Researcher: A tyrosine on a helix near the target's C-terminus lies against the nanobody's CDR3 loop. The target is a bacterial phytanoyl-CoA dioxygenase.

Target sequence: MDHLIMKQKTTRQTYLDKGFVCLRKFLDAREIAICQEKIREFIEGLIPQLPRDHVFYEDRETLSTLKQIQQMQDHCPWCDEFMNGKPRALAEELMGKGVVASNMQYFNKPPLAGRPTPPHQDGYYFKLHPPEALTMWLALDEVNEENGCIRYVSGSHRDGLRPHGPTGTLGFSQGVTDFGRPEDLSREEVVHAAPGDLLVHDSMTIHRAEGNTSASRNRRALGFIFYSEDAQEDERAKEDYRREAQRQQEGKI

Starting nanobody: QVKLEESGGGLVQAGGSLRLSCAASGSTFGISDMGWFRQAPGKEREFVADISLIRGSTYYADSVKGRFTIYRDNYKNTVYLQMNSLKPEDTAVYYCNAFAMKPFLVYWGQGTQVTVSS

Folding the sequences together gives this model.
Amino acid sequence: MDHLIMKQKTTRQTYLDKGFVCLRKFLDAREIAICQEKIREFIEGLIPQLPRDHVFYEDRETLSTLKQIQQMQDHCPWCDEFMNGKPRALAEELMGKGVVASNMQYFNKPPLAGRPTPPHQDGYYFKLHPPEALTMWLALDEVNEENGCIRYVSGSHRDGLRPHGPTGTLGFSQGVTDFGRPEDLSREEVVHAAPGDLLVHDSMTIHRAEGNTSASRNRRALGFIFYSEDAQEDERAKEDYRREAQRQQEGKI
Amino acid sequence: QVKLEESGGGLVQAGGSLRLSCAASGSTFGISDMGWFRQAPGKEREFVADISLIRGSTYYADSVKGRFTIYRDNYKNTVYLQMNSLKPEDTAVYYCNAFAMKPFLVYWGQGTQVTVSS
Repeated sequence: MDHLIMKQKTTRQTYLDKGFVCLRKFLDAREIAICQEKIREFIEGLIPQLPRDHVFYEDRETLSTLKQIQQMQDHCPWCDEFMNGKPRALAEELMGKGVVASNMQYFNKPPLAGRPTPPHQDGYYFKLHPPEALTMWLALDEVNEENGCIRYVSGSHRDGLRPHGPTGTLGFSQGVTDFGRPEDLSREEVVHAAPGDLLVHDSMTIHRAEGNTSASRNRRALGFIFYSEDAQEDERAKEDYRREAQRQQEGKI
Repeated sequence: QVKLEESGGGLVQAGGSLRLSCAASGSTFGISDMGWFRQAPGKEREFVADISLIRGSTYYADSVKGRFTIYRDNYKNTVYLQMNSLKPEDTAVYYCNAFAMKPFLVYWGQGTQVTVSS
């Protein structure tokens, strides 16, 4: 008990200080193997039952180009139970309050085709008030700079929302427009991961991801988004974003 | 490219009901919200209802709350607006709207006329 309590405090202290934390072997070898099998079963068996706006293929005629799945917890009892187990318990510890399980996601950067993810803050997309949310990222593959690892700007969660604008990147059309300040680069940490490692970041932490330049390795991960019990969707912010998107469309054409 | 096709408009007596449909086709991945706006002659286009396609949460203008219900069909990329207890003030062209966070685009339908007679 003492070891667990001390470990949780150390983990939470790191998270609060840096805006992210890495938990090595969050799933042990047996747990990650079960998880990988369940995800394989999901992809092979449940995708035909999903809304088309919840599944993304680079080429819908080529099944191996699957890149994203959304809302897995709504379609899979195992996924729902898993998200509400160890991930939820950790989210409550890190936030110090109850949470809402918002979205379980699948991500893949396939070999040679996975493009870099531009620098951004998840809170820009979540549109919450207060912006109290976190994203968990569970590695399903070995991850390093060659195949699409994540870079976090340590402490950036304390600096508020940066300006976001068009990036030209499919899937992440809005990113931090003034990224590249000396402090962004000096505080950036490159994070490698093994299967079963969990990365967790605050919704306001600036992060980006490498592209996948490996010849043969995938970079697959599961995402888990939790909102604090106090966070509410900001409908005015949603409307402002809709109007901004309209303006950007008109400026292009 | 996303195309939105509305249907279900028409003429109805006050107190009656209509159901509008909006079918989305094309490159629909990334649409996070769908909803309805309306425009009466000589007035600005106004918000009616919205549904998050990610979370399923719904939001309504005060003028329609309790009378209108927005919901989706998960398998057809179709959103519906059930309009009950219709009033002459609900007469307008109703436009389907979709918002995609990625690639950060807004789409509009052509509109469908709803006319509520006394």

Which tyrosine is it?

Modeller: Target Y241, which meets binder F99, M101 and F104. Numbering runs sequentially along each chain, with no antibody scheme. None of these binders has been made or assayed; structures and binding effects alike are predictions.

Researcher: The first round is F99→L, in CDR3. What happens?

Modeller: Predicted binding is sharply reduced. The phenylalanine lies against target Y241, R242 and A245. With leucine, the nanobody has no reliable placement, so there are no new contacts to explain the loss. The starting design remains the current lead.

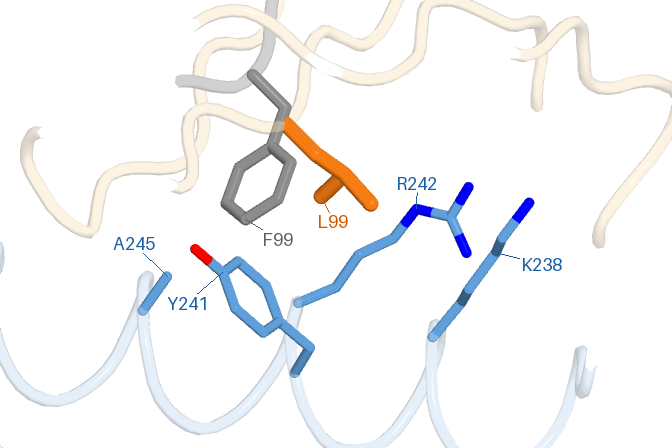
F99→L, with the old side chain gray, the new one orange, and target K238, Y241, R242 and A245 blue. Here and below, any dashes link polar atoms that lie close in one sampled model; the text goes by what most predictions agree on, which may be fewer bonds.

Researcher: And F104→P, in the same loop?

Modeller: Predicted binding is improved, and this becomes the current lead. Proline keeps contact with target Q174, Y241 and A245, giving up E244, Q248 and a backbone hydrogen bond to S173. Binder M101 gains a backbone hydrogen bond to target Y241. Proline restricts backbone rotation, which may hold the loop in a suitable shape.

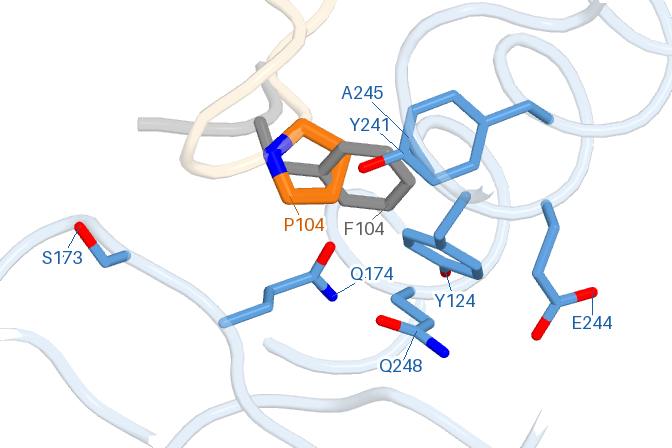
F104→P among target S173, Q174, Y241 and A245.

Researcher: What about its neighbour, P103→E?

Modeller: The predicted effect is positive, so the mutation is kept. Proline rests against target F172, whereas glutamate makes a backbone hydrogen bond to target S173. Binder D50 also regains a salt bridge to target R242. The benefit may come from freeing the backbone, since the new charge has no evident partner.

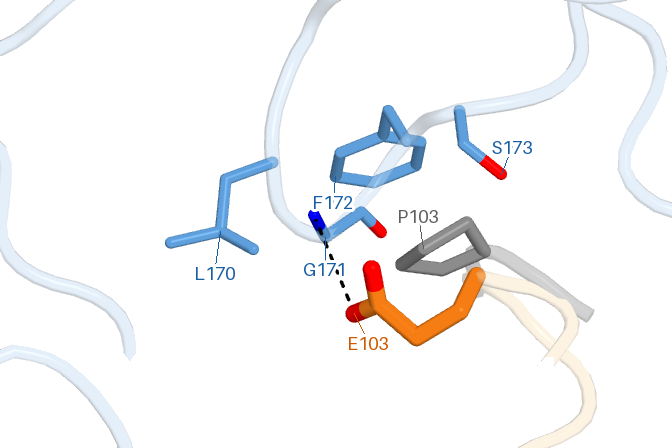
P103→E beside target G171, F172 and S173.

Researcher: How does L53→I fare in CDR2?

Modeller: It improves predicted binding and joins the current lead. Leucine's backbone hydrogen bond to target H54 goes, and isoleucine only grazes D53 and H54. However, binder I54 gains contact with target Q71, and framework N74 and Y75 with target P51. The gain may therefore lie in how the surrounding residues settle.

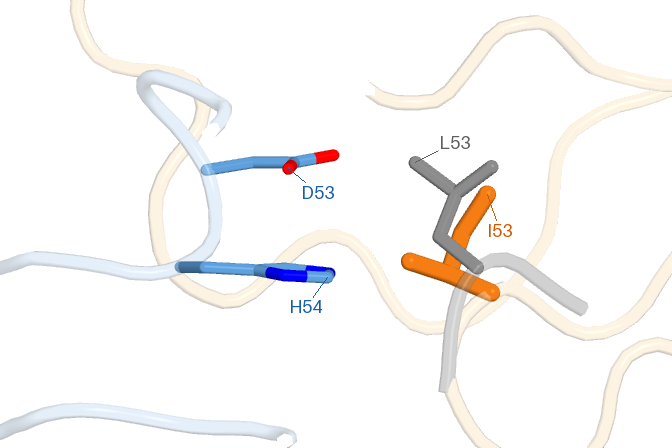
L53→I near target D53 and H54.

Researcher: Back in CDR3, what does L105→K do?

Modeller: Predicted binding is essentially unchanged, and leucine stays. Leucine leans on target Q249, while lysine hardly reaches it, suggesting that this side-chain contact contributes little.

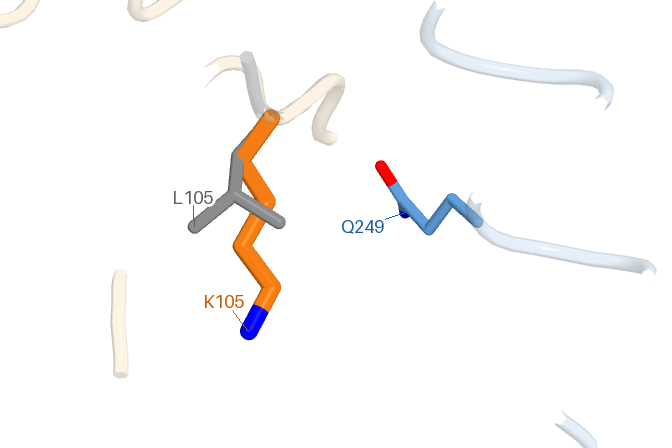
L105→K beside target Q249.

Researcher: And V106→A, one residue along?

Modeller: The predicted effect is strongly negative. Alanine preserves the backbone hydrogen bond to target Q249 but loses valine's contacts with R242 and Q246. New salt bridges from binder D33 and D50 to target R242 do not compensate. Valine's branches probably cover the nonpolar stretches of those long target side chains.

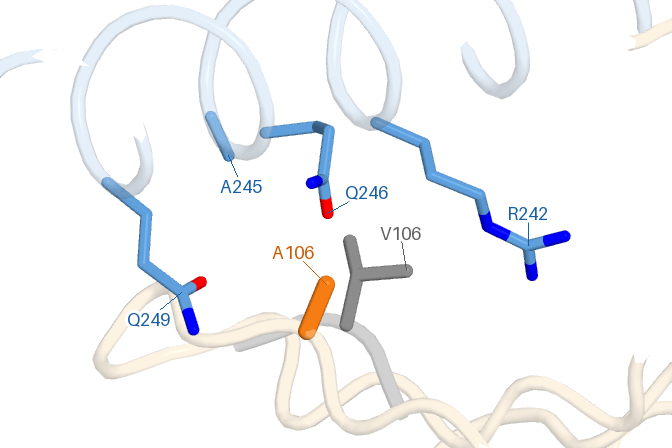
V106→A facing target R242, A245, Q246 and Q249.

Researcher: What does F99→L do on the current lead?

Modeller: This time predicted binding is about the same, and phenylalanine is retained. Leucine touches target Y241 and R242 but misses A245, and binder M101 loses its hold on target Y241 and K127. The contrast with the first round suggests that tolerance here depends on the rest of the binder, though no single intervening mutation can be credited.

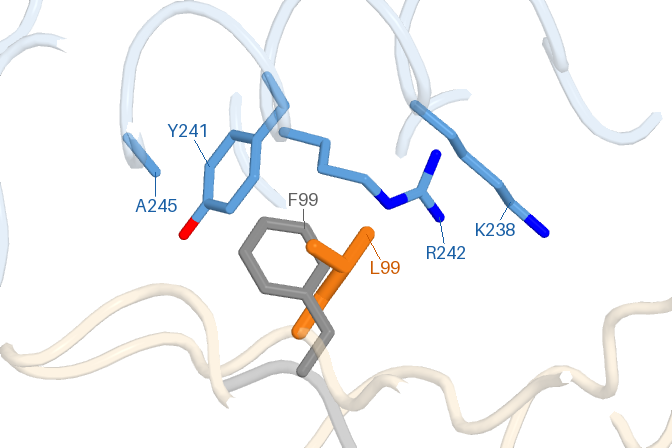
F99→L beside target K238, Y241, R242 and A245.

Researcher: How about M101→V, also in CDR3?

Modeller: Predicted binding falls steeply. Methionine spans target Y125, K127 and Y241; valine keeps only the contact and backbone hydrogen bond with Y241. A short, branched side chain apparently cannot reach across this part of the site.

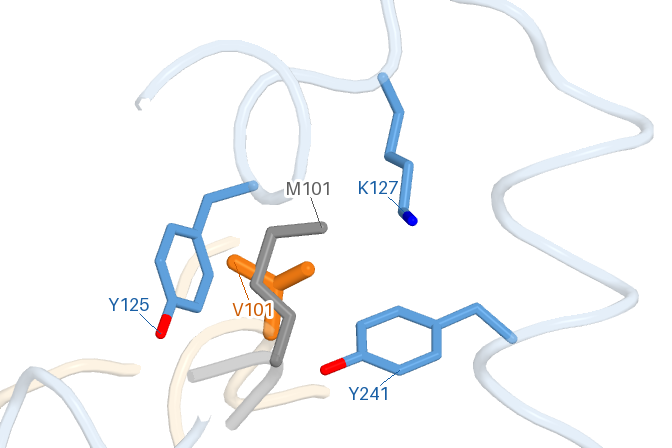
M101→V with target Y125, K127 and Y241.

Researcher: What follows from P104→L?

Modeller: A large reduction in predicted binding. Leucine meets target Q174, Y241 and A245 just as proline does, so those contacts do not explain it, although binder V106 loses touch with target Q246. Proline outperforms both leucine and phenylalanine, which suggests that its compactness or rigidity matters.

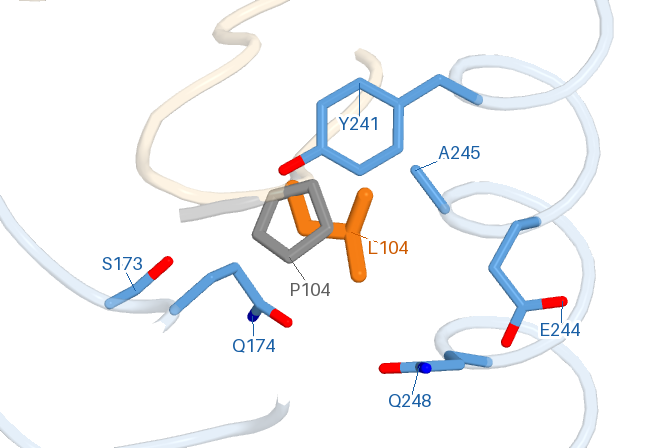
P104→L among target Q174, Y241 and A245.

Researcher: And L105→Y next door?

Modeller: The predicted effect is roughly neutral, so the current lead stands. Tyrosine sits against target Q249 as leucine does, with mixed gains and losses elsewhere. Aliphatic, charged and aromatic residues thus fare similarly here.

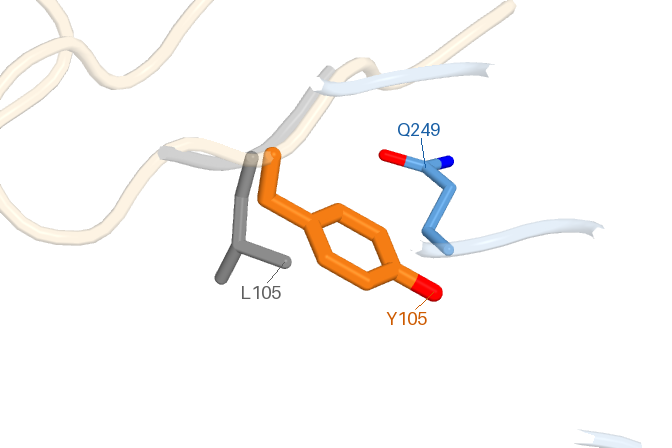
L105→Y beside target Q249.

Researcher: In CDR2, what comes of R55→G?

Modeller: Predicted binding is reduced. Arginine lies along target Y227 and forms a salt bridge with E233; glycine loses both and merely brushes target Q71. Binder S52 gains a hydrogen bond to target E233, but binder D33 now sits near that same negative charge. Losing the positive partner for E233 is a plausible cost.

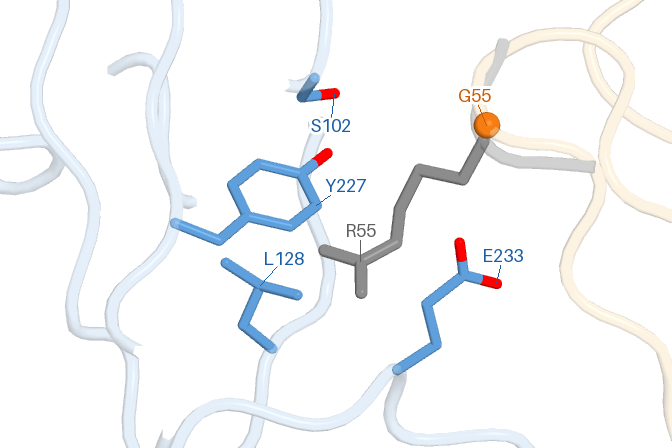
R55→G near target Y227 and E233.

Researcher: What about G26→D in CDR1?

Modeller: Its predicted effect is negative. Glycine's backbone hydrogen bond to target R52 gives way to a salt bridge with that residue. Meanwhile binder F29 loses target Q70, and binder N74 loses target P51. The charge pair may not repay the disturbed packing.

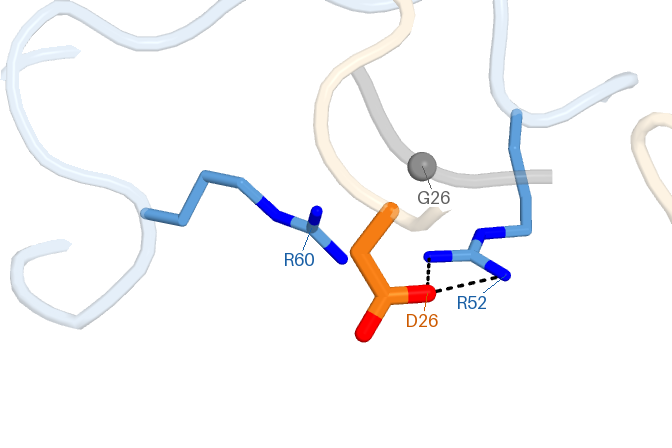
G26→D with target R52 and R60.

Researcher: How does the round with S52→E, in CDR2, turn out?

Modeller: Predicted binding is greatly reduced. Serine has no consistent target contact. Glutamate forms a salt bridge with target K238 but also approaches the negative E233, and the nanobody shifts, losing the contact between its F29 and target Q70. Repulsion and added bulk may both contribute.

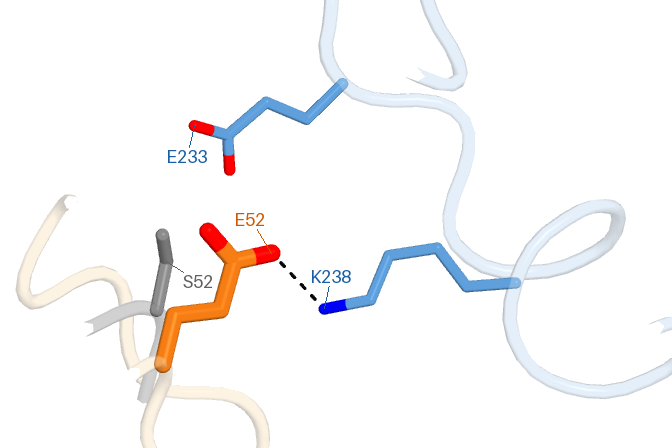
S52→E near target E233 and K238.

Researcher: And R55→W, in that loop?

Modeller: The predicted effect is large and negative. Tryptophan touches target S102, F126, L128, Y227 and E233, but a hydrogen bond replaces arginine's salt bridge to E233. Binder I54 and N74 also lose packing against target Q71 and P51, respectively. Together with glycine's result, this suggests that the charge is worth more than broader contact.

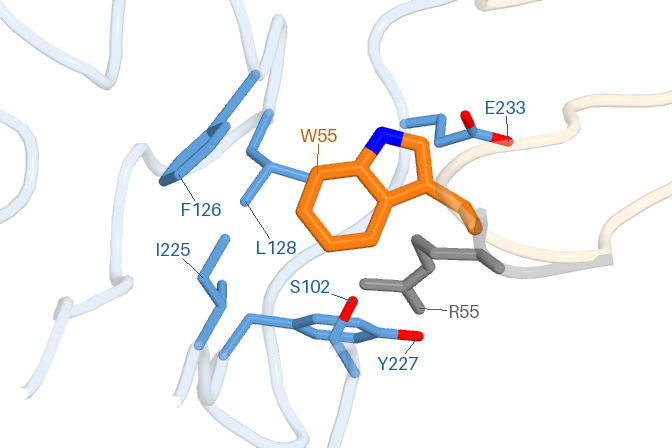
R55→W among target S102, F126, L128, Y227 and E233.

Researcher: What does F29→L do in CDR1?

Modeller: It markedly reduces predicted binding. Phenylalanine nestles among target H54, V55, F56, Q68 and Q70, while leucine reaches only F56. Both are hydrophobic, so the ring's size and flat shape probably make the difference.

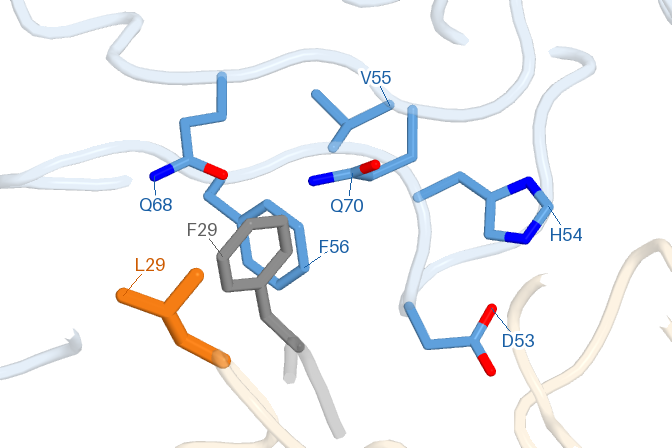
F29→L with target H54, V55, F56, Q68 and Q70.

Researcher: And Y59→R in CDR2?

Modeller: Predicted binding is reduced. Arginine keeps tyrosine's contact with target E235 and adds a salt bridge to it, yet binder D33 loses packing against target K238, as does binder N74 against target P51. The local contacts do not explain the decline; those losses elsewhere might.

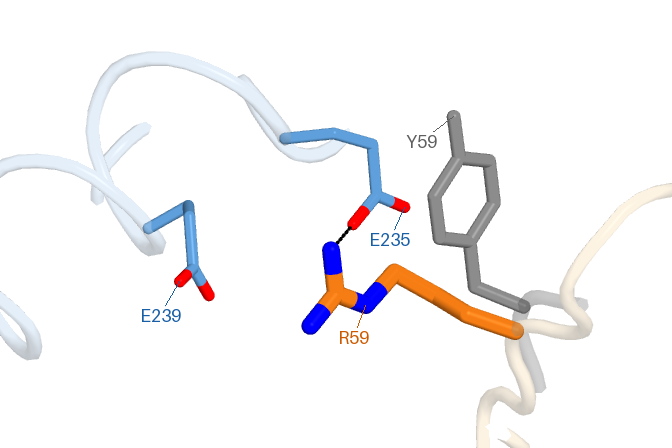
Y59→R beside target E235 and E239.

Researcher: Which design is best overall?

Modeller: The one carrying L53→I/P103→E/F104→P. Its predicted binding is greatly improved over the start, though confidence in the modelled interface is only moderate.

Final sequence: QVKLEESGGGLVQAGGSLRLSCAASGSTFGISDMGWFRQAPGKEREFVADISIIRGSTYYADSVKGRFTIYRDNYKNTVYLQMNSLKPEDTAVYYCNAFAMKEPLVYWGQGTQVTVSS

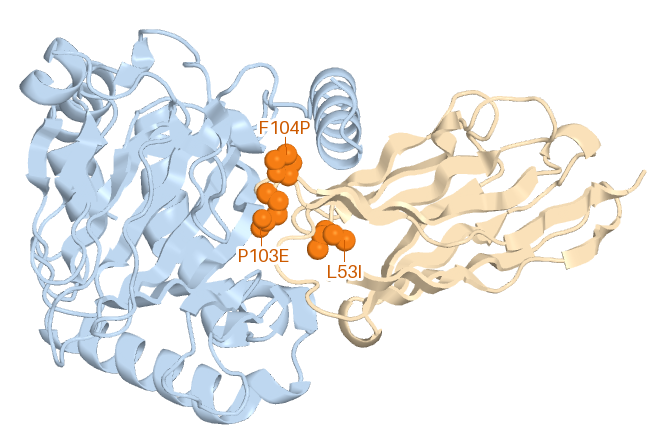
The whole complex, target pale blue and binder pale orange, with the L53→I/P103→E/F104→P side chains as orange spheres.

Researcher: So what does this target want from a binder?

Modeller: Along the target helix bearing Y241, the predictions favor a CDR3 with a long methionine at 101, a compact proline at 104 and valine's bulk at 106. Glutamate is preferred to proline at 103, perhaps for its backbone. Phenylalanine is the safer choice at 99, while 105 tolerates varied chemistry.

Elsewhere they favor an aromatic ring at binder 29 for the patch around target F56, and arginine at binder 55 to pair with target E233. Isoleucine suits binder 53, apparently indirectly.

They disfavor shrinking binder 29, 101 or 106, or trading the charge at 55 for bulk. They also argue against acidic residues at binder 26 and 52 and arginine at 59: each adds a salt bridge, but packing is lost elsewhere and predicted binding falls.